# A nanobody interface on an ImmA/IrrE family metallo-endopeptidase

The starting design is a 113-residue nanobody (VHH) that uses its framework face and all three CDR loops to sit against an ImmA/IrrE family metallo-endopeptidase from an unclassified Schaalia. All structures and effects on binding described here are a prediction model's estimates, and none has been measured.

Target sequence, possibly a single domain: MKLHEVEDAIAAHGVDIIETEYVADGIWGCYMKPMRLILVRHGLTHAARTATLLHELEHVKNGDEGHQSPRAEARINRRVARTLIAPDDWAAATRAHMQPTVEGLAVELDVPVWVVVAYVESLSLFM

Starting binder sequence: QVQLQESGGGLVQAGGSLRLSCAASGNISSKDLMGWYRQAPGKEREFVAAIDSGGNASYADSVKGRFTISRDNAKNTVYLQMNSLKPEDTAVYYCASIYNNYWGQGTQVTVSS

Backbone model:
Amino acid sequence: MKLHEVEDAIAAHGVDIIETEYVADGIWGCYMKPMRLILVRHGLTHAARTATLLHELEHVKNGDEGHQSPRAEARINRRVARTLIAPDDWAAATRAHMQPTVEGLAVELDVPVWVVVAYVESLSLFM
Amino acid sequence: QVQLQESGGGLVQAGGSLRLSCAASGNISSKDLMGWYRQAPGKEREFVAAIDSGGNASYADSVKGRFTISRDNAKNTVYLQMNSLKPEDTAVYYCASIYNNYWGQGTQVTVSS
């Protein structure tokens, strides 16, 4: 899914996106439901912005407000990873390296490391 | 607690300008994200502009190039300079402390054609 498609989907829900340097430490984005606003960290790469906004779009679709459980966040992350990484691209990336690392796969697939981690987790749940 | 008070609203002809002010009182975090929203009759409240403590501003597409948000941290005041006003800009304008979910009482802006 491309960045502009994610942005269009967010706009279709009546939610605005703004960039700020002051999103909480360790957080790249958040959805502020009462404000109908997604905050995203300034200066993200194109891949990081896309993954972050797709994650926040899941909160928008769910109508989430405030903290979600770690289990609910992990479920969203797995869904994001399955959207951003096609199975054929995963297979090709893993075959291209003798001993692929999470970091190497993230570069190859052009996604953040946390997306690769979530993708691996999604495979384990179906083994 | 934070109290937000808007001022500077009024009646103006299309093509005119207004400057809104939002004075914040109480314990304001210097790192807060401050913004403006507006609500026209029969519509939902919509985002207009926001500014972080570092001075980085964001705007809704409908106001880009016409409105400028600014802040004076020494005065705990946020401003919205509204130029090239259109009848569609008619609304109650609300100041917001976005991270803390505080709202002002609103100031009416009416743009006549």

Numbering is sequential along each chain and follows no antibody scheme. Binder Leu33, Phe47, Ser58, Ile98 and Tyr99 cover a hydrophobic patch formed by the target's strand residues Ile18, Leu37 and Leu39. Binder Tyr37, Ile98, Asn101 and Trp103 gather around target Met35, in a short helix. Binder Asp52 hydrogen-bonds to target Thr20, and binder Glu44 forms a salt bridge with target Arg36.

Each mutant is built from, and compared with, the best design at that point, called the reference. All mutations are in the binder.

## The CDR loops against the target's strands and helix

After p.Lys31Glu/p.Asn101Asp, the interface is predicted to be less stable. In the reference, binder Lys31 grazes target Tyr22 and binder Asn101 rests on target Met35. The mutant has no reliable pose, so its contacts are unknown. Both mutations add negative charge near an already acidic site, and a carboxylate may be a poor neighbour for methionine, but their effects are not separated here.

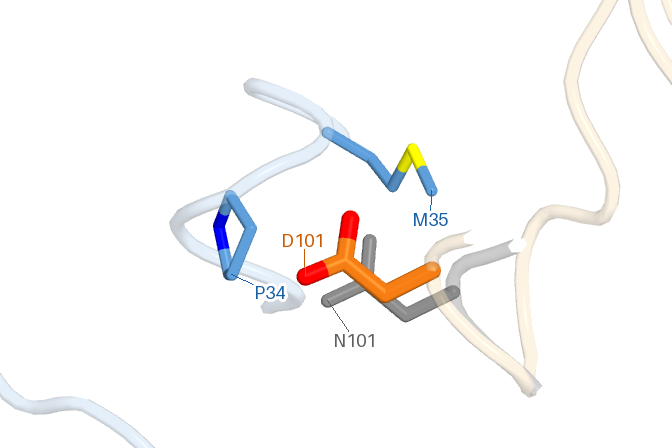
Position 101 in p.Asn101Asp beside target Pro34 and Met35, with the old side chain gray, the new one orange and target residues blue. In every panel, a dashed line is a polar contact in that particular model; a bond that most other predictions lack is treated as absent in the text.

Relative to the reference, p.Leu33Trp/p.Asn56His is expected to make a much poorer binder. Leu33 of CDR1 lies against target Ile18 and Leu39, while Asn56 of CDR2 only brushes target Glu21. The model cannot place this mutant with confidence. An indole may be too large for the space the leucine fills, although the histidine could also contribute.

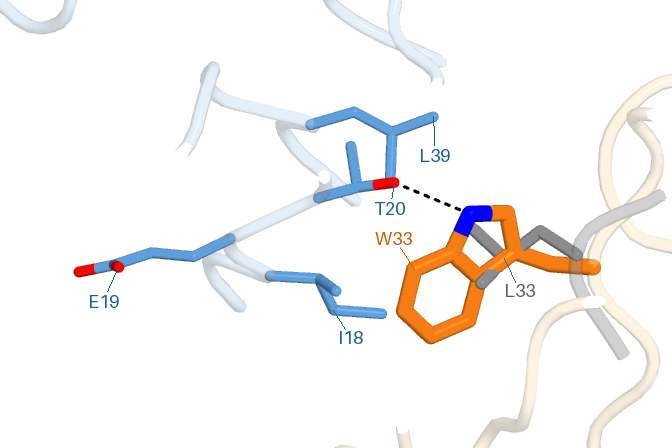
The p.Leu33Trp mutation near target Ile18, Thr20 and Leu39.

For p.Asp52Tyr/p.Asn56Arg, the computed call is worse, and no dependable pose emerges. Tyrosine removes the carboxylate with which binder Asp52 hydrogen-bonds to target Thr20 and puts a bulky ring in its place. That is a plausible cost, but the arginine replacing the lightly engaged binder Asn56 is not tested on its own.

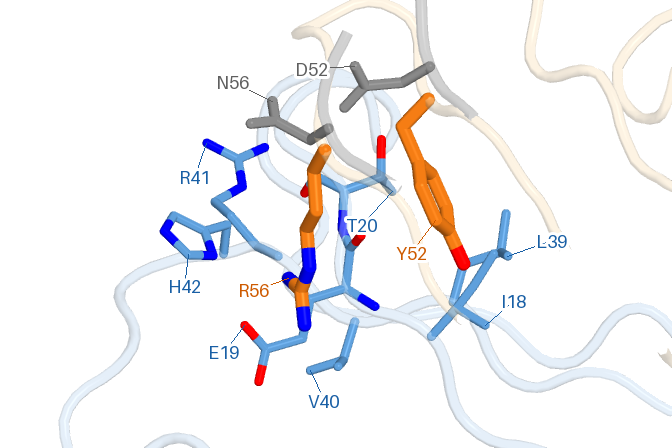
The p.Asp52Tyr/p.Asn56Arg mutant laid onto the reference pose, near target Glu19, Thr20 and His42.

The binder next receives p.Ser58Trp/p.Ile98Phe, and the predicted outcome is a steep decline. Binder Ser58 normally touches target Ile18, and binder Ile98 sits against target Met35 and Leu37. With two larger, aromatic side chains, the complex loses its defined arrangement. Crowding at either site could be responsible.

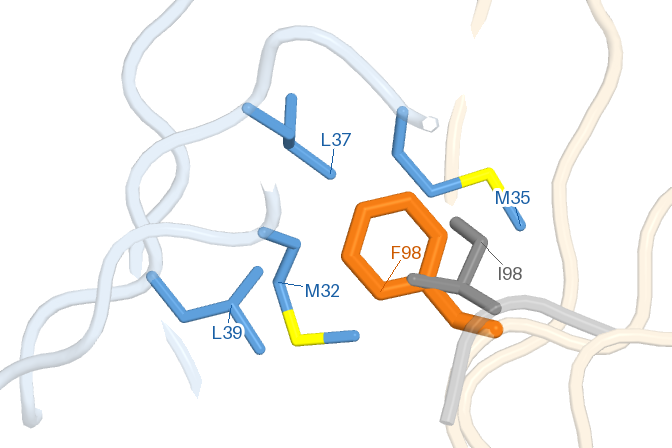
The p.Ile98Phe mutation laid onto the reference pose, with target Met32, Met35, Leu37 and Leu39.

Within the binder, p.Asn56His/p.Ser58Tyr sharply decreases predicted affinity. Rings replace the small side chains beside target Glu21 and Ile18, and the pose is again uncertain. Both aromatic substitutions at binder position 58 accompany large losses, which suggests limited room. However, His56 is also present in two heavily penalized mutants, so neither mutation can be singled out.

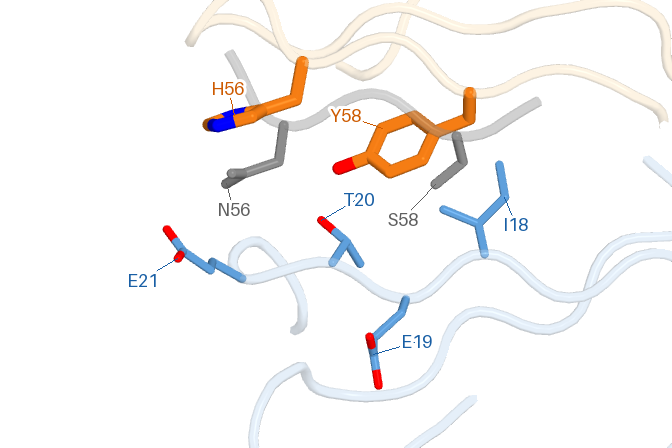
The p.Asn56His/p.Ser58Tyr pair along target Ile18, Glu19, Thr20 and Glu21.

## The CDR2 tip and the Ile18 patch

The modelled interface after p.Gly54Asp is about as stable as before. Binder Gly54 has no steady partner, whereas the aspartate hydrogen-bonds to target Tyr22, as does neighbouring binder Ser53. Binder Asn101 also gains contact with target Pro34, but binder Arg45 loses its backbone hydrogen bond to target Arg36. These changes may offset one another, and the reference is kept.

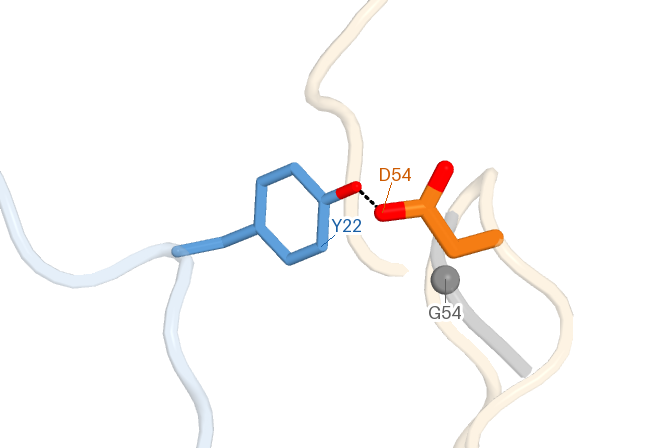
The p.Gly54Asp mutation beside target Tyr22.

Compared with the reference, p.Ser58Lys yields a poorer binder in the prediction, with no trustworthy pose. This single mutation shows that binder position 58 is sensitive in its own right. Serine fits against target Ile18, and a long, charged lysine probably suits that hydrophobic neighbour less well. A need for a small residue would also fit the tryptophan and tyrosine results.

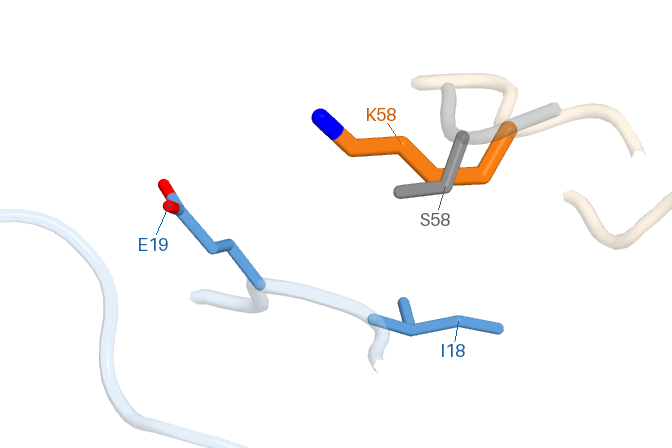
The p.Ser58Lys mutation near target Ile18 and Glu19.

The computed call on p.Leu33Gly is much worse. Glycine removes the binder side chain that contacts target Ile18 and Leu39, and the model no longer settles on a pose. The likely cause is a gap in the hydrophobic packing, perhaps together with a more flexible backbone.

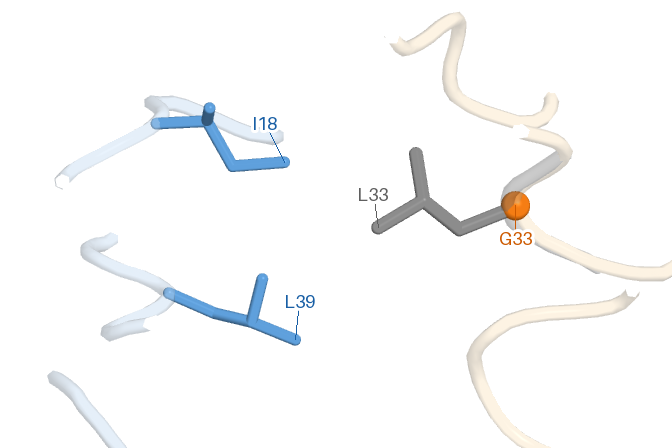
The p.Leu33Gly mutation laid onto the reference pose, opposite target Ile18 and Leu39.

## The target loop at Glu21 and Tyr22

With p.Lys31Glu/p.Ser53Thr, predicted binding is essentially unchanged. Binder Lys31 and Ser53 each make only glancing contact with target Tyr22, and neither replacement holds a steady contact, so little is given up. Because Glu31 is tolerated here, Asp101 becomes the likelier cause of the earlier loss with p.Lys31Glu/p.Asn101Asp.

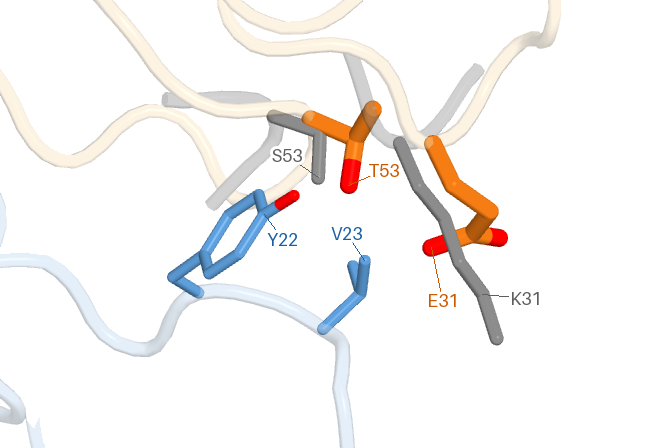
The p.Lys31Glu/p.Ser53Thr pair near target Tyr22 and Val23.

The p.Gly54Glu mutation does not appreciably alter the binder's computed affinity. Where glycine has no steady contact, the glutamate brings its charge close to the like charge of target Glu21. As with aspartate, binder Asn101 reaches target Pro34 and binder Arg45 loses its backbone bond to target Arg36. The repulsion appears to cost little, possibly because solvent screens it.

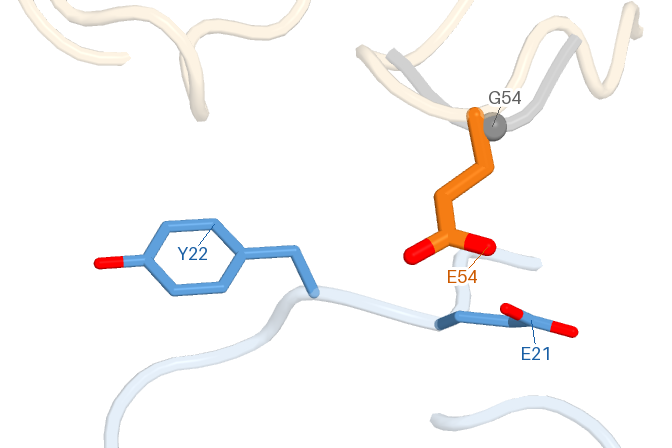
The p.Gly54Glu mutation beside target Glu21 and Tyr22.

After p.Ser53Ile, the interface is predicted to be more stable. Binder Ser53 scarcely reaches target Tyr22, whereas isoleucine packs against it, and binder Asn101 picks up target Pro34. The Pro34 contact also appears in neutral mutants, so nonpolar packing on the tyrosine is the better explanation. Threonine, which is shorter and more polar, makes no such contact. This mutant becomes the reference.

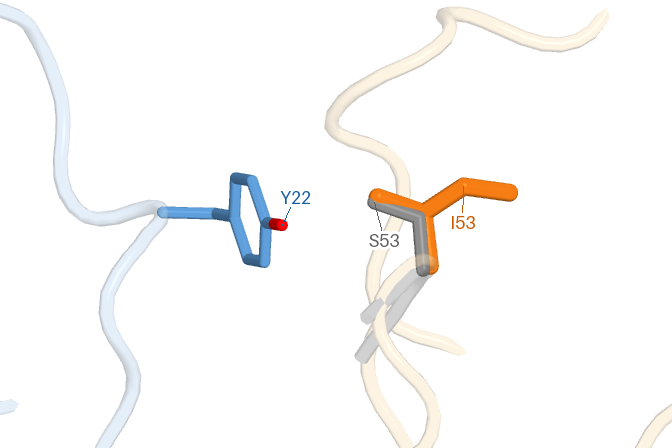
The p.Ser53Ile mutation beside target Tyr22.

Relative to the new reference, p.Gly54Ser is expected to give an equivalent binder. Binder Gly54 now lies just within reach of target Tyr22, and serine adds both packing and a hydrogen bond there. An exposed hydrogen bond may merely replace one with water, which would explain the lack of gain. Glycine is retained.

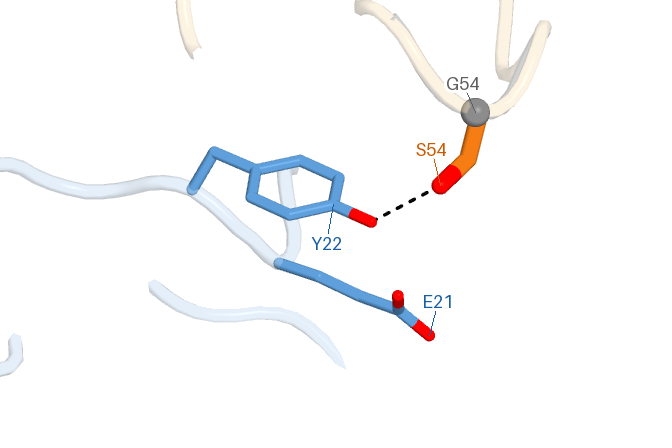
The p.Gly54Ser mutation near target Glu21 and Tyr22.

For p.Asp52Tyr/p.Ile98Leu, the predicted call is much worse, and the binder's placement is unresolved. In the reference, binder Asp52 bonds to target Thr20 and leans on target Tyr22, while binder Ile98 contacts target Met35 and Leu37. Tyr52 now features in two weaker mutants, which makes it suspect. Leucine branches differently from isoleucine, however, and may add a packing defect of its own.

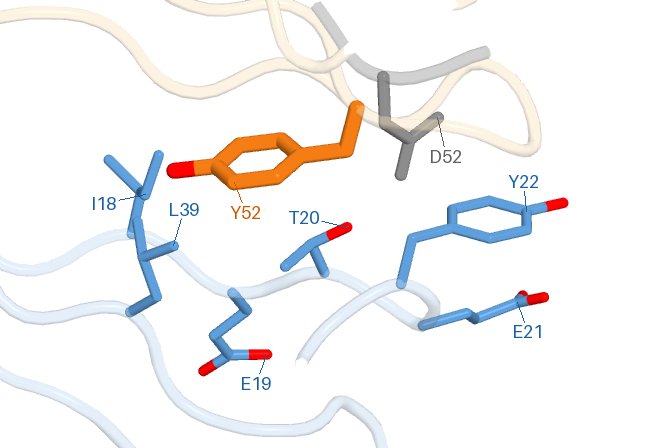
The p.Asp52Tyr mutation laid onto the reference pose, among target Ile18, Thr20, Tyr22 and Leu39.

When the binder carries p.Asp52Glu, the modelled outcome is no real change. Glutamate preserves the hydrogen bond to target Thr20 and the contact with target Tyr22, and adds packing on Thr20 and a bond to the backbone of target Glu21. Binder Ala96 also meets target Met35. Retaining the carboxylate seems to matter more than its exact reach, and Asp52 stays.

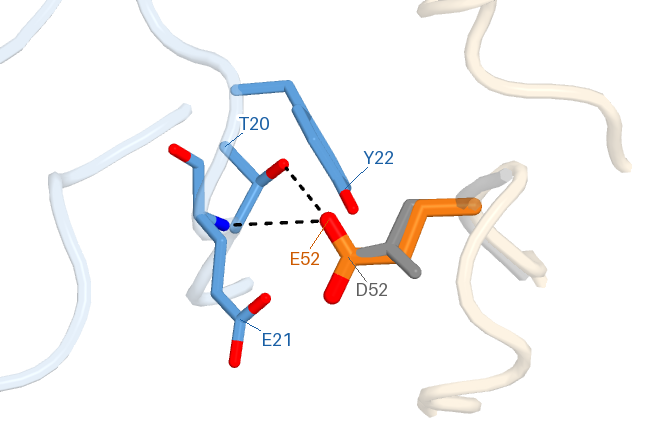
The p.Asp52Glu mutation with target Thr20, Glu21 and Tyr22.

## The strand face and its rim

Within the binder, p.Ala50Ile greatly decreases predicted affinity. Binder Ala50 makes only marginal contact with target Ile18, which might suggest space for a larger hydrophobic group, yet the isoleucine mutant has no credible pose. The branched side chain probably crowds the target or adjacent binder residues. A light contact does not necessarily mark an empty pocket.

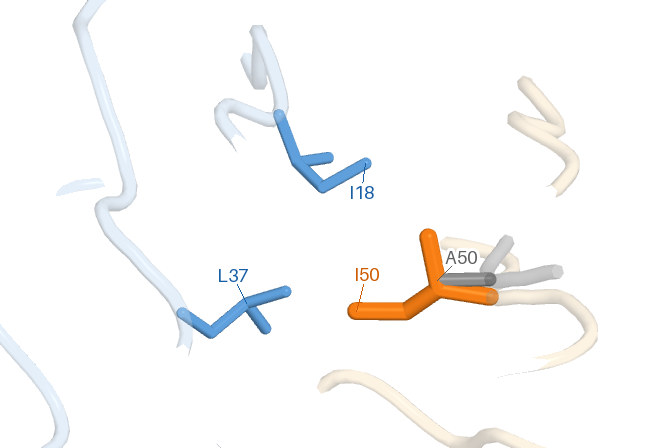
The p.Ala50Ile mutation opposite target Ile18 and Leu37.

The interface after p.Asn56Arg/p.Asn101Thr is computed to be more stable. Where binder Asn56 only skims target Glu21, arginine forms a salt bridge with it, hydrogen-bonds to target His42, and packs on target Glu19 and His42. Binder Thr101 keeps the asparagine's contacts with target Pro34 and Met35. The new contacts point to the long, cationic arginine, although no mutant isolates it. Its tolerance here also implicates Tyr52 in the loss with p.Asp52Tyr/p.Asn56Arg. Both mutations enter the reference.

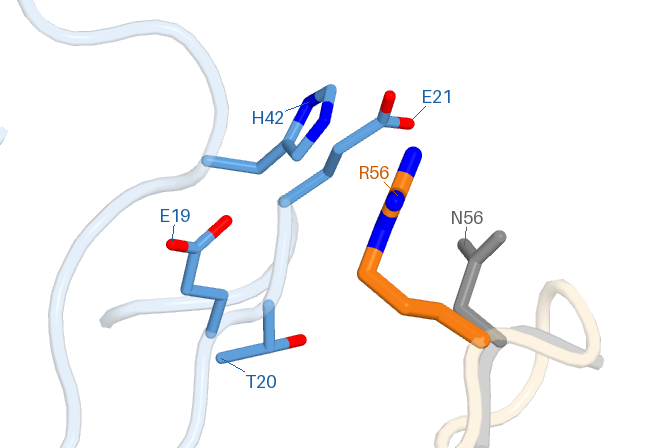
The p.Asn56Arg mutation with target Glu19, Glu21 and His42.

Against this reference, p.Gly54Asp again makes an equivalent binder in the prediction. The aspartate turns a faint contact with target Tyr22 into packing and a hydrogen bond, and binder Lys31 also settles on that tyrosine. Meanwhile, binder Arg56 loses its salt bridge to target Glu21 and its contact with target Glu19. The gains and losses plausibly cancel, and the mutation is not kept.

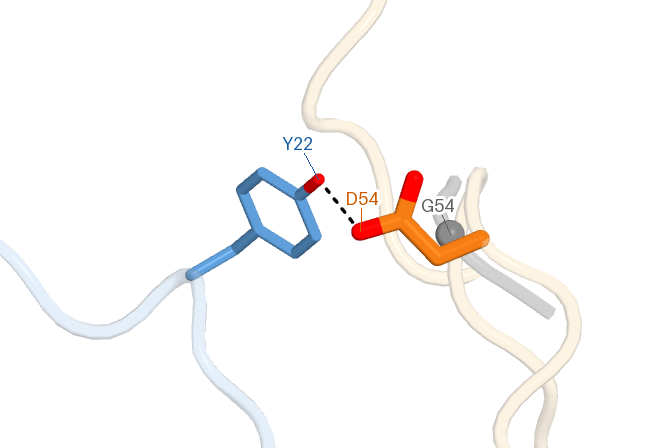
The p.Gly54Asp mutation near target Tyr22.

The computed call on p.Leu33Val is better. Valine keeps the leucine's contact with target Leu39 but gives up target Ile18. Elsewhere, binder Lys31 gains packing on target Tyr22, and binder Ile98 loses a contact with target Met32. These contacts do not clearly explain the gain. A compact hydrophobic residue may let the surfaces seat more closely, consistent with the losses seen for glycine and the tryptophan-containing mutant. Val33 is carried forward.

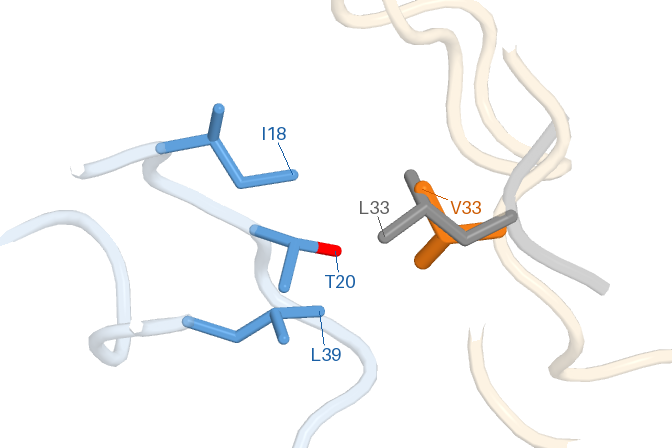
The p.Leu33Val mutation with target Ile18, Thr20 and Leu39.

## The complete interface

The best design overall is p.Leu33Val/p.Ser53Ile/p.Asn56Arg/p.Asn101Thr. It is predicted to bind far better than the starting design, and its interface is modelled with confidence.

Final binder sequence: QVQLQESGGGLVQAGGSLRLSCAASGNISSKDVMGWYRQAPGKEREFVAAIDIGGRASYADSVKGRFTISRDNAKNTVYLQMNSLKPEDTAVYYCASIYNTYWGQGTQVTVSS

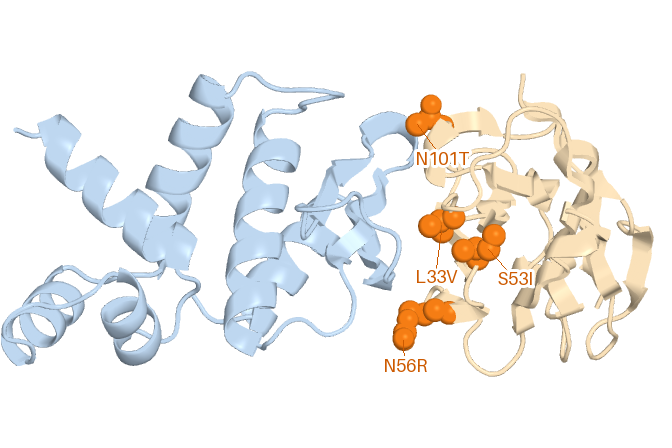
The whole final complex, with the target pale blue, the binder pale orange and the side chains that differ from the start as orange spheres.

The predictions favor a close hydrophobic fit over target Ile18, Leu37 and Leu39, supplied by binder Val33, Phe47, Ile98 and Tyr99, with small residues at binder positions 50 and 58. Around the target helix, binder Tyr37, Ile98 and Trp103 hold Met35, and a neutral Thr101 meets Pro34. Binder Tyr37, Arg45 and Tyr99 add hydrogen bonds involving the backbone at target Met35, Arg36 and Tyr22, respectively, though these three binder positions remain untested.

On the CDR2 side, the predictions favor a carboxylate at binder position 52 for target Thr20, an isoleucine at 53 for target Tyr22, and probably an arginine at 56 for target Glu21 and His42. Binder positions 31 and 54 tolerate the substitutions tried without apparent benefit.

The clearest changes to avoid in the binder are removing the side chain at 33, enlarging Ala50 and placing lysine at 58. Aromatic residues at 33, 52, 58 and 98, histidine at 56, leucine at 98 and aspartate at 101 are also disfavored, with less certainty because each appears only in double mutants. Overall, the predictions favor compact side chains over the target's hydrophobic centre and longer ones at the rim, where they can reach a chemically matched partner.